Researcher: Which surface does this minibinder cover on its target, pyrrolidone-carboxylate peptidase from Cyanobacteriota?

Target sequence: MQKKILLTSFDIWLSQQESNSSDDLLLGLAKMASLSHDLKFLHRLPVDVQLASSLVIAKINELQPDYIICCGMAASRSQLSVEVLASSTSTLPVEFTNSADILPQESRNSPENILQTSVDLEKLLVGTAAVEISYDCGKFVCEGLYYSVLDYLHQSQLSIKCIFVHVPIFNPENLPKIIADFIVIINNLALL

Starting binder: MSPLEKLFELLPEEVKKALEKDGAKVIKEKFSKGKISKKEFKQAAEVLYAKLGPKEFDKIFPI

Predicted structure:
Amino acid sequence: MQKKILLTSFDIWLSQQESNSSDDLLLGLAKMASLSHDLKFLHRLPVDVQLASSLVIAKINELQPDYIICCGMAASRSQLSVEVLASSTSTLPVEFTNSADILPQESRNSPENILQTSVDLEKLLVGTAAVEISYDCGKFVCEGLYYSVLDYLHQSQLSIKCIFVHVPIFNPENLPKIIADFIVIINNLALL
Amino acid sequence: MSPLEKLFELLPEEVKKALEKDGAKVIKEKFSKGKISKKEFKQAAEVLYAKLGPKEFDKIFPI
């Protein structure tokens, strides 16, 4: 059965960055003629947790996808990695606190909350050649987005399943291998 | 003076000291606490990226 899958990528952030490998991956997938599933792309999310989260949540409501794959760049990693969890500590910077009425002390001092994907990642990775499972999403915009989407899905009681994939920097040698592994991930996800 | 040196010199003195001493973690903490603006945070990140290179920068600021 064909599934609807929302894929997201991040934009570049700094003037010295030439590209974001997460968006390079999505652009490559969009050019492929023979993908089995209905892939919907939300390209180049801003490097801003609150704005990126709002854009993804709005797209979820518009599309009603079966699955979500959020992607970010991991220049420090050599393989695709799939993130098990996200922590709440990256989602509420002080500058986003509503100051109309000061938030209760308890809500600002709440313990770190951790949300996990509902996807069985061992089953997801069957047939991949070189993909890691990661427990450290990086405590920046990637982790903030992942947490916000998982939290939204939970609070809204939506059965939509979400994973986060970190994408290494491409070179001519690894590019075809990374694309092949990512396609395996897409096809497996659609069965889970 | 290079473009990056010019950018560094425009930063508030407290940010300059953080970049010279403890670097990325202190800057990330100051931003999350509202001690520096989003613009100042991005400017400091430009300096850190140039100093650290993409791999080391990514360990702190994956995108």
């Amino acid at each position: 059965m064909q599934k609807k899958i929302l894929l997201t990528s991040f934009d570049i952030w700094l003037s010295q960055q030439e590209s974001n490998s997460s968006d390079d991956l999505l652009l490559g997938l969009a050019k492929m003629a023979s993908l089995s599933h209905d892939l919907k792309f939300l390209h180049r999310l801003p490097v801003d947790v609150q704005l990126a989260s709002s854009l993804v949540i709005a797209k979820i409501n518009e599309l009603q996808p079966d699955y979500i794959i959020c992607c970010g760049m991991a220049a420090s990693r050599s393989q695709l990695s799939v993130e098990v969890l996200a922590s709440s500590t990256s989602t509420l910077p002080v500058e986003f606190t509503n100051s109309a009425d000061i938030l209760p002390q308890e809500s600002r001092n709440s313990p770190e909350n951790i949300l996990q994907t509902s996807v069985d990642l061992e089953k997801l990775l069957v047939g991949t050649a070189a993909v890691e499972i990661s427990y450290d999403c990086g405590k920046f915009v990637c982790e903030g987005l992942y947490y916000s989407v998982l939290d939204y899905l939970h609070q809204s009681q939506l059965s939509i399943k979400c994973i986060f994939v970190h994408v290494p920097i491409f070179n001519p040698e690894n590019l075809p291998k990374i694309i092949a592994d990512f396609i395996v991930i897409i096809n497996n996800l659609a069965l889970l | 003076m290079s473009p990056l040196e010019k950018l560094f010199e425009l930063l508030p003195e407290e940010v300059k000291k953080a970049l010279e001493k403890d670097g990325a973690k202190v800057i990330k903490e100051k931003f999350s606490k509202g001690k520096i603006s989003k613009k100042e945070f991005k400017q400091a990140a430009e300096v850190l990226y140039a100093k650290l290179g993409p791999k080391e920068f990514d360990k702190i600021f994956p995108i």

Modeller: It covers mostly loops, with a hydrophobic patch at target Trp13, Leu14 and Phe140. Around it, target Ser15 to Gln17, Met73 to Ser76, Gly138 and Lys139 offer hydrogen bonds, often through their backbone. All structures and binding outcomes here are computed, not measured. Each candidate is compared with the parent sequence, the best design up to that point.

Researcher: What does E46Y+D58L do to the binder?

Modeller: It is predicted to be very damaging. In the parent sequence, binder Glu46 hydrogen-bonds to target Ser15 and Gln16, and binder Asp58 to target Ala75 and Ser76. Leucine cannot make those side-chain bonds and tyrosine is much bulkier, so both anchors may be lost. The candidate cannot be placed reliably, so its contacts are unknown.

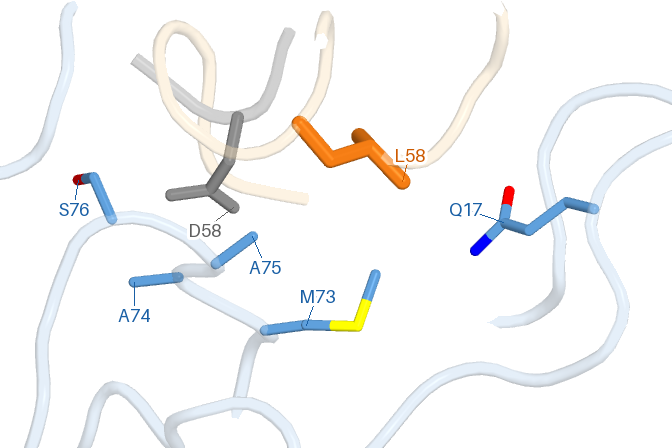
Binder swap D58L near target Ala74, Ala75 and Ser76, with the old side chain gray, the new one orange and target residues blue. Throughout, dashed lines are the polar contacts of just the one model drawn; a bond that most other predictions lack is treated as absent in the text.

Researcher: How about S32N+D58S+P62Q+I63Y?

Modeller: This is expected to be a stronger binder and becomes the parent sequence. Binder Tyr63 keeps isoleucine's backbone bonds to target Asn20 and Met73, while reaching target Trp13 and hydrogen-bonding to Gln17. Binder Asn32 bonds to the target's Lys139 backbone, where serine made only glancing contacts elsewhere. Binder residue 62 moves from target Gly138 to Ala74. Together these gains seem to outweigh the bonds lost with binder Asp58.

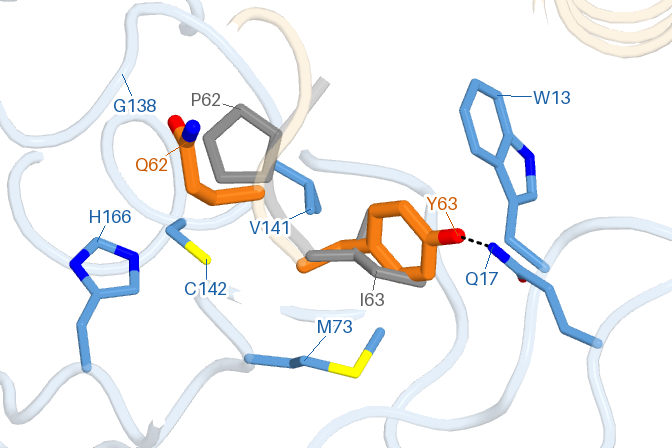
I63Y+P62Q among target Trp13, Gln17, Met73 and His166.

Researcher: And K16R+S58D+Q62F+Y63L?

Modeller: That scores below the parent sequence. Binder Asp58 recovers its bonds, but the binder repositions: its Phe62 meets target Gly138, and its Leu63 only grazes target Asp136, losing tyrosine's whole network. That loss is a plausible cause. Binder residue 16 has no lasting contact either way.

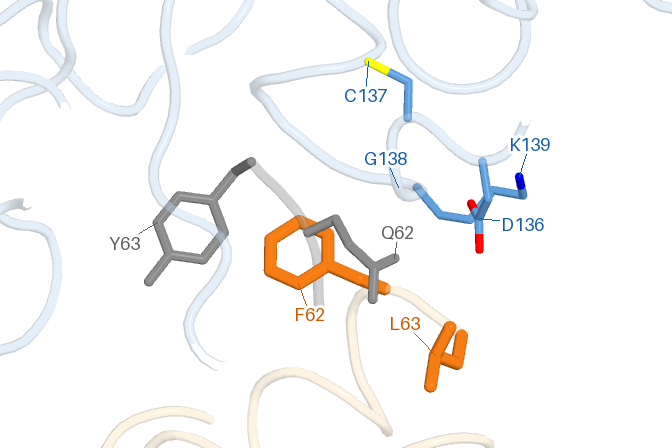
Y63L+Q62F near target Asp136 to Lys139, with the old binder overlaid on the new pose.

Researcher: What happens with N32L+K59H+Q62F?

Modeller: The calculation disfavors it. Binder Leu32 cannot keep asparagine's bond to target Lys139, and binder residue 59 still just brushes target Ser76. In an altered pose, binder Phe62 settles against target Trp13 and Phe140, while binder Tyr63 loses the former and Phe61 the latter. The new ring may be competing with existing ones.

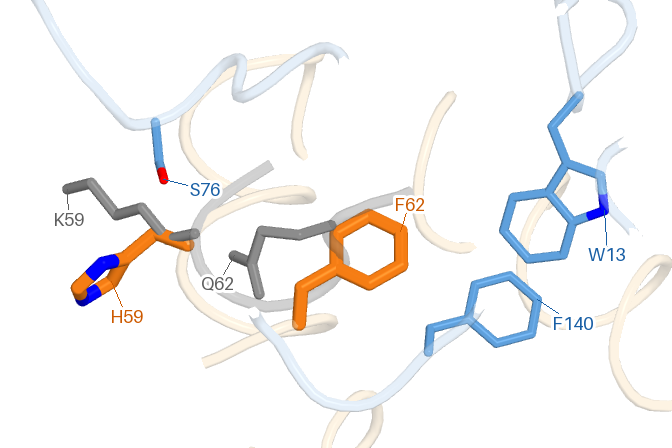
Q62F+K59H with target Trp13, Ser76 and Phe140, the old binder overlaid on the new pose.

Researcher: What about L10P+F41V+I60V?

Modeller: It is predicted to be advantageous, and all three swaps carry forward. Binder Phe41 lay against target Trp13 and Phe140, whereas valine hardly reaches Trp13. However, binder Phe31 now meets target Phe140, and binder Asn32 bonds to target Ser90, so the smaller residue may let neighbors settle closer. Binder residue 10 stays off the interface and 60 stays marginal, though either could contribute.

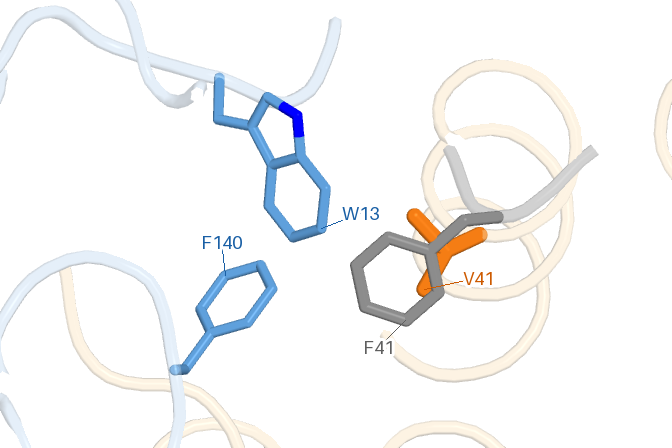
F41V beside target Trp13 and Phe140.

Researcher: How does V26G+K28L fare?

Modeller: It scores above the parent sequence and replaces it. Binder Leu28 gives up lysine's bond to the target's Gly138 backbone, keeps contact with Lys139 and adds Phe140. Covering that ring with a nonpolar side chain probably helps, even as binder Asn32 loses target Thr89 and Ser90. Binder residue 26 makes no persistent contact, and its share is unknown.

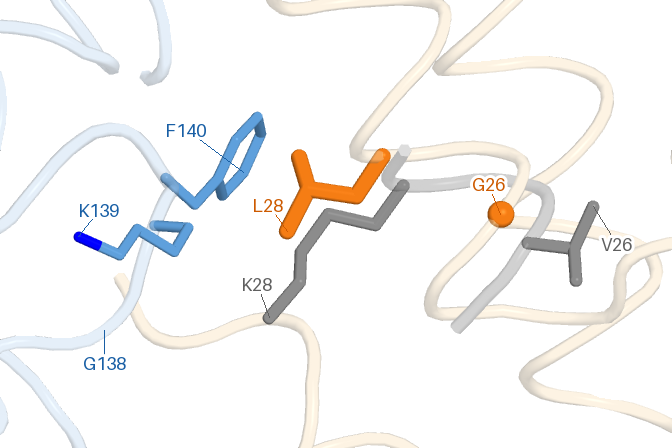
K28L+V26G with target Gly138, Lys139 and Phe140.

Researcher: And P3L+D22E+A45G?

Modeller: This is strongly disfavored. Binder Ala45 rested on target Trp13 and Leu14, while glycine only skims Leu14. The binder moves, and its Lys38 loses a hydrogen bond to target Gln50. Binder residues 3 and 22 remain outside the interface, but that does not clear them of blame.

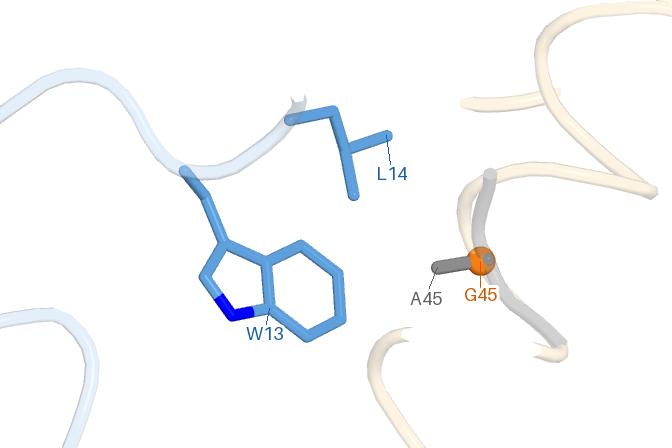
A45G beside target Trp13 and Leu14.

Researcher: What comes of N32D+K35I+S58T?

Modeller: A much weaker binder is expected. Binder Asp32 loses the bond to the target's Lys139 backbone, perhaps because aspartate lacks asparagine's hydrogen-bond donor. Binder Phe31 also leaves target Phe140, and binder Lys38 loses target Gln50. Binder Thr58 adds a bond to the target's Ala75 backbone, apparently too little to compensate, and binder residue 35 stays unengaged.

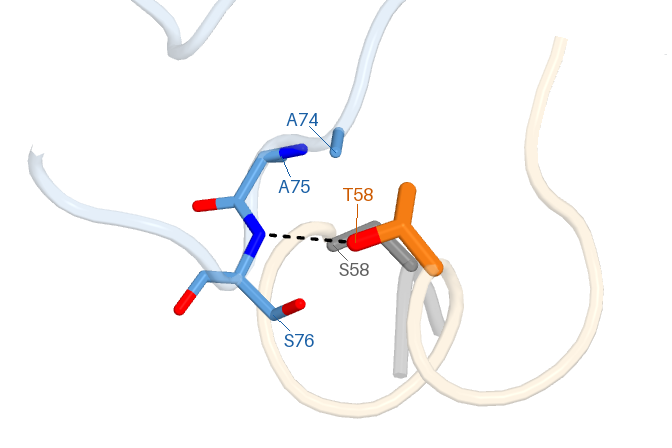
S58T beside target Ala74, Ala75 and Ser76.

Researcher: How about K30A+F31Y?

Modeller: It is predicted to be tolerated, without gain, so the parent sequence stays. Binder Tyr31 lies against target Phe140 as phenylalanine did, suggesting the ring is what counts. Binder residue 30 has no stable partner on the target before or after.

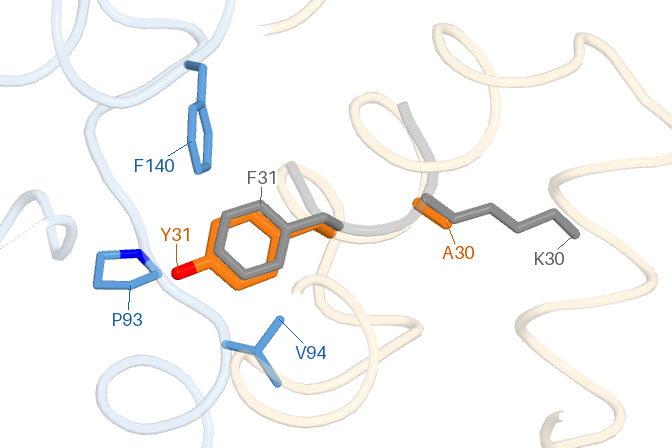
F31Y+K30A with target Pro93, Val94 and Phe140.

Researcher: What does K25E+A45G do?

Modeller: It scores about level with the parent sequence and is not kept. Binder Gly45 again loses most of alanine's contact, while binder Phe57 gains target Trp13, possibly compensating. Binder residue 25 remains off the interface. The methyl at 45 thus looks dispensable, which shifts suspicion for the earlier loss toward P3L or D22E.

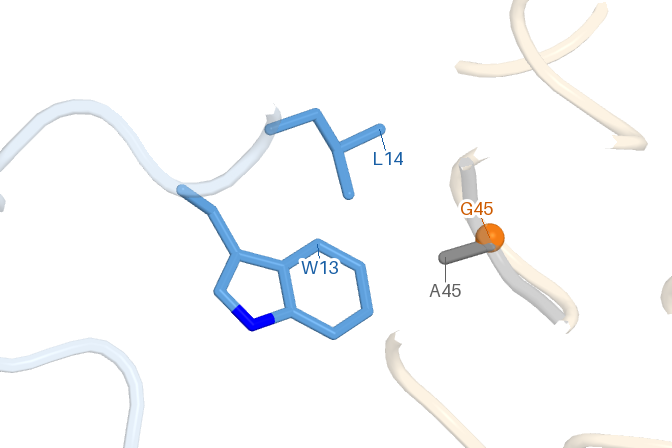
A45G with target Trp13 and Leu14.

Researcher: And N32R+A45L+A50V+F57I?

Modeller: The calculation heavily disfavors it and yields no trustworthy placement. Leucine may be too large where binder Ala45 meets target Trp13 and Leu14. The candidate also replaces binder Asn32, which bonds to target Lys139, and binder Phe57, which covers target Leu14, so no single cause can be identified.

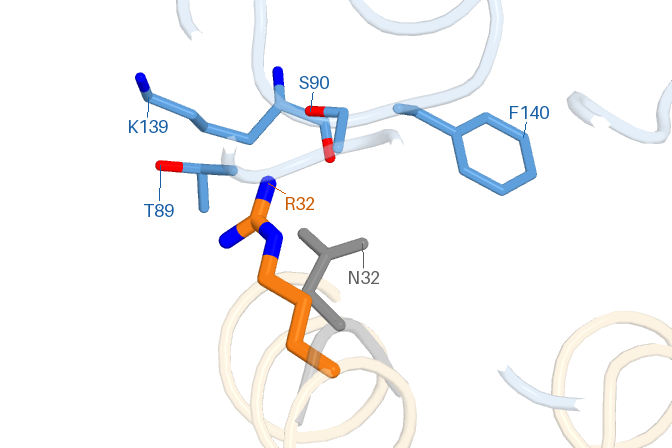
N32R near target Thr89, Ser90, Lys139 and Phe140, with the candidate overlaid on the earlier pose.

Researcher: What about F31Y+K33S+A50V?

Modeller: Predicted binding is essentially unchanged, and the parent sequence stands. Binder Tyr31 keeps target Phe140 and adds Pro93. Binder Ser33 and Val50 merely brush target Phe96 and Gln16, respectively. Either ring seems acceptable at 31, and A50V looks an unlikely cause of the preceding loss.

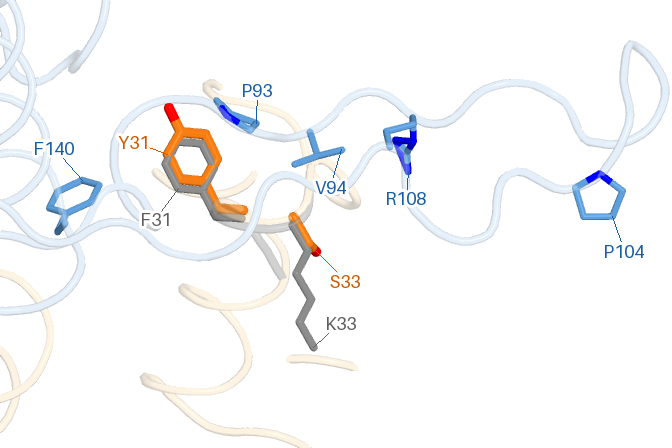
F31Y+K33S near target Pro93, Val94 and Phe140.

Researcher: How does E46R+Q62F fare?

Modeller: It scores far below the parent sequence. Binder Arg46 loses glutamate's bonds to the side chain and backbone of target Ser15. Binder Gln62 by now hydrogen-bonds to target Arg77 and His166; phenylalanine fills that area but cannot make those bonds. Binder Tyr63 also loses target Phe140. Wider contact seems a poor substitute for matched polar groups.

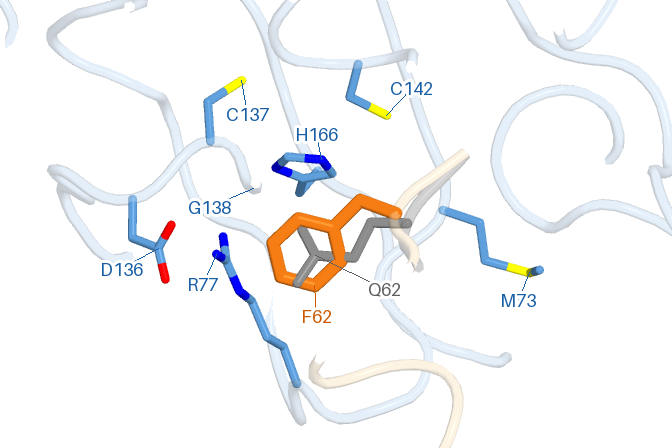
Q62F among target Arg77, Cys137, Cys142 and His166.

Researcher: What happens with K17E+D22E?

Modeller: The pair is predicted to be severely damaging. Neither binder position holds a target contact before or after, so local contacts do not explain it. The binder reorients, its Leu28 and Phe31 leaving target Phe140 as its Leu7 meets target Thr91 and Leu92. Both candidates containing D22E move and fare poorly, suggesting an indirect effect, though the swap is never isolated.

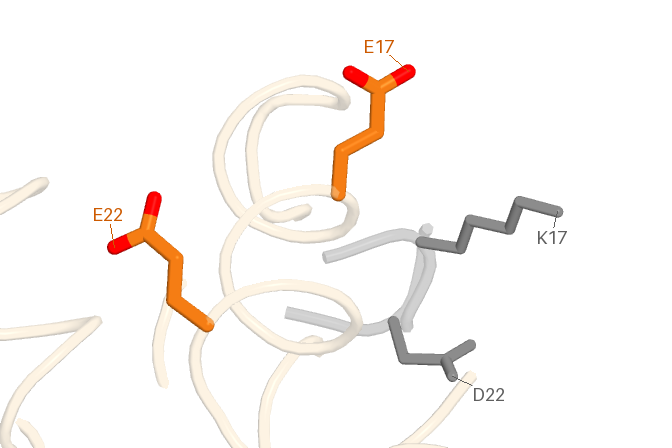
K17E+D22E with the old binder overlaid on the new pose and no target residue near enough to draw.

Researcher: And K35M+Y49R+Y63L?

Modeller: It is expected to be a far weaker binder, with no dependable bound arrangement. In the parent sequence, binder Tyr49 covers target Leu14, Gln16 and Gln17, and binder Tyr63 nestles among target Trp13, Val47, Met73 and Phe140. Losing both rings is a likelier cause than changing binder Lys35, which sits outside the interface.

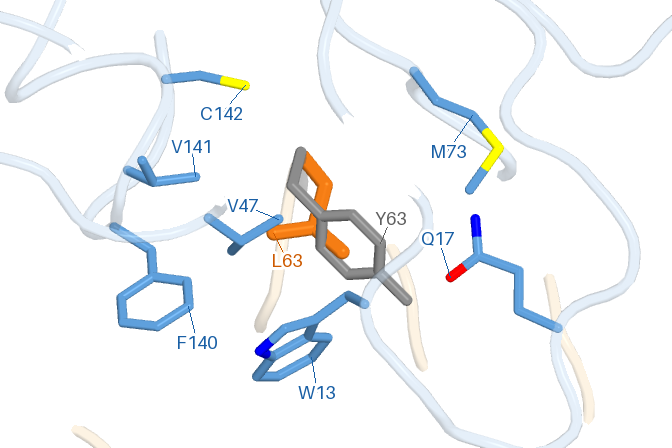
Y63L among target Trp13, Gln17, Val47, Met73 and Phe140.

Researcher: Which design comes out best overall?

Modeller: The one carrying L10P+V26G+K28L+S32N+F41V+D58S+I60V+P62Q+I63Y. It scores far above the start, with a confidently predicted interface.

Its sequence: MSPLEKLFEPLPEEVKKALEKDGAKGILEKFNKGKISKKEVKQAAEVLYAKLGPKEFSKVFQY

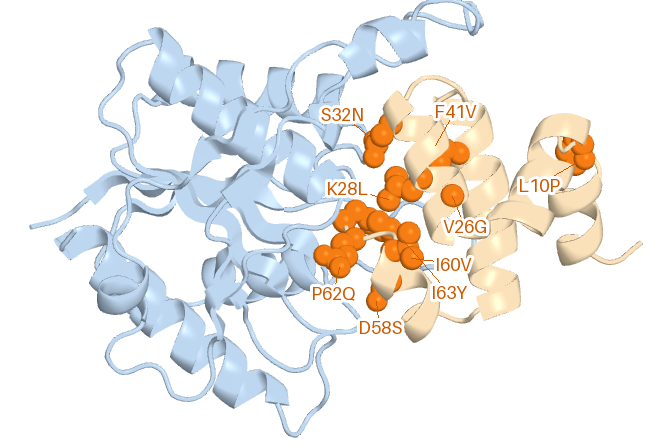
The final complex, with the target pale blue, the binder pale orange and side chains changed from the start as orange spheres.

Researcher: What does this target want from a binder?

Modeller: The predictions favor nonpolar cover over target Trp13, Leu14 and Phe140. On the binder, that means Leu28, phenylalanine or tyrosine at 31, a small residue at 45, and rings at 49, 57, 61 and 63, while valine suffices at 41.

Around that patch they favor polar partners: binder Asn32 for the target's Lys139 backbone, binder Lys38 for target Asp48, binder Glu46 for target Ser15, binder Ser58 for the target's Ser76 backbone, binder Gln62 for target Arg77 and His166, and binder Tyr63 for target Gln17.

Because the swaps come in groups, individual warnings are inferences. The predictions argue against phenylalanine at binder position 62, leucine at 63, bulk at 45, replacing Asn32 or Glu46, and assuming that a swap outside the interface, such as D22E, is harmless.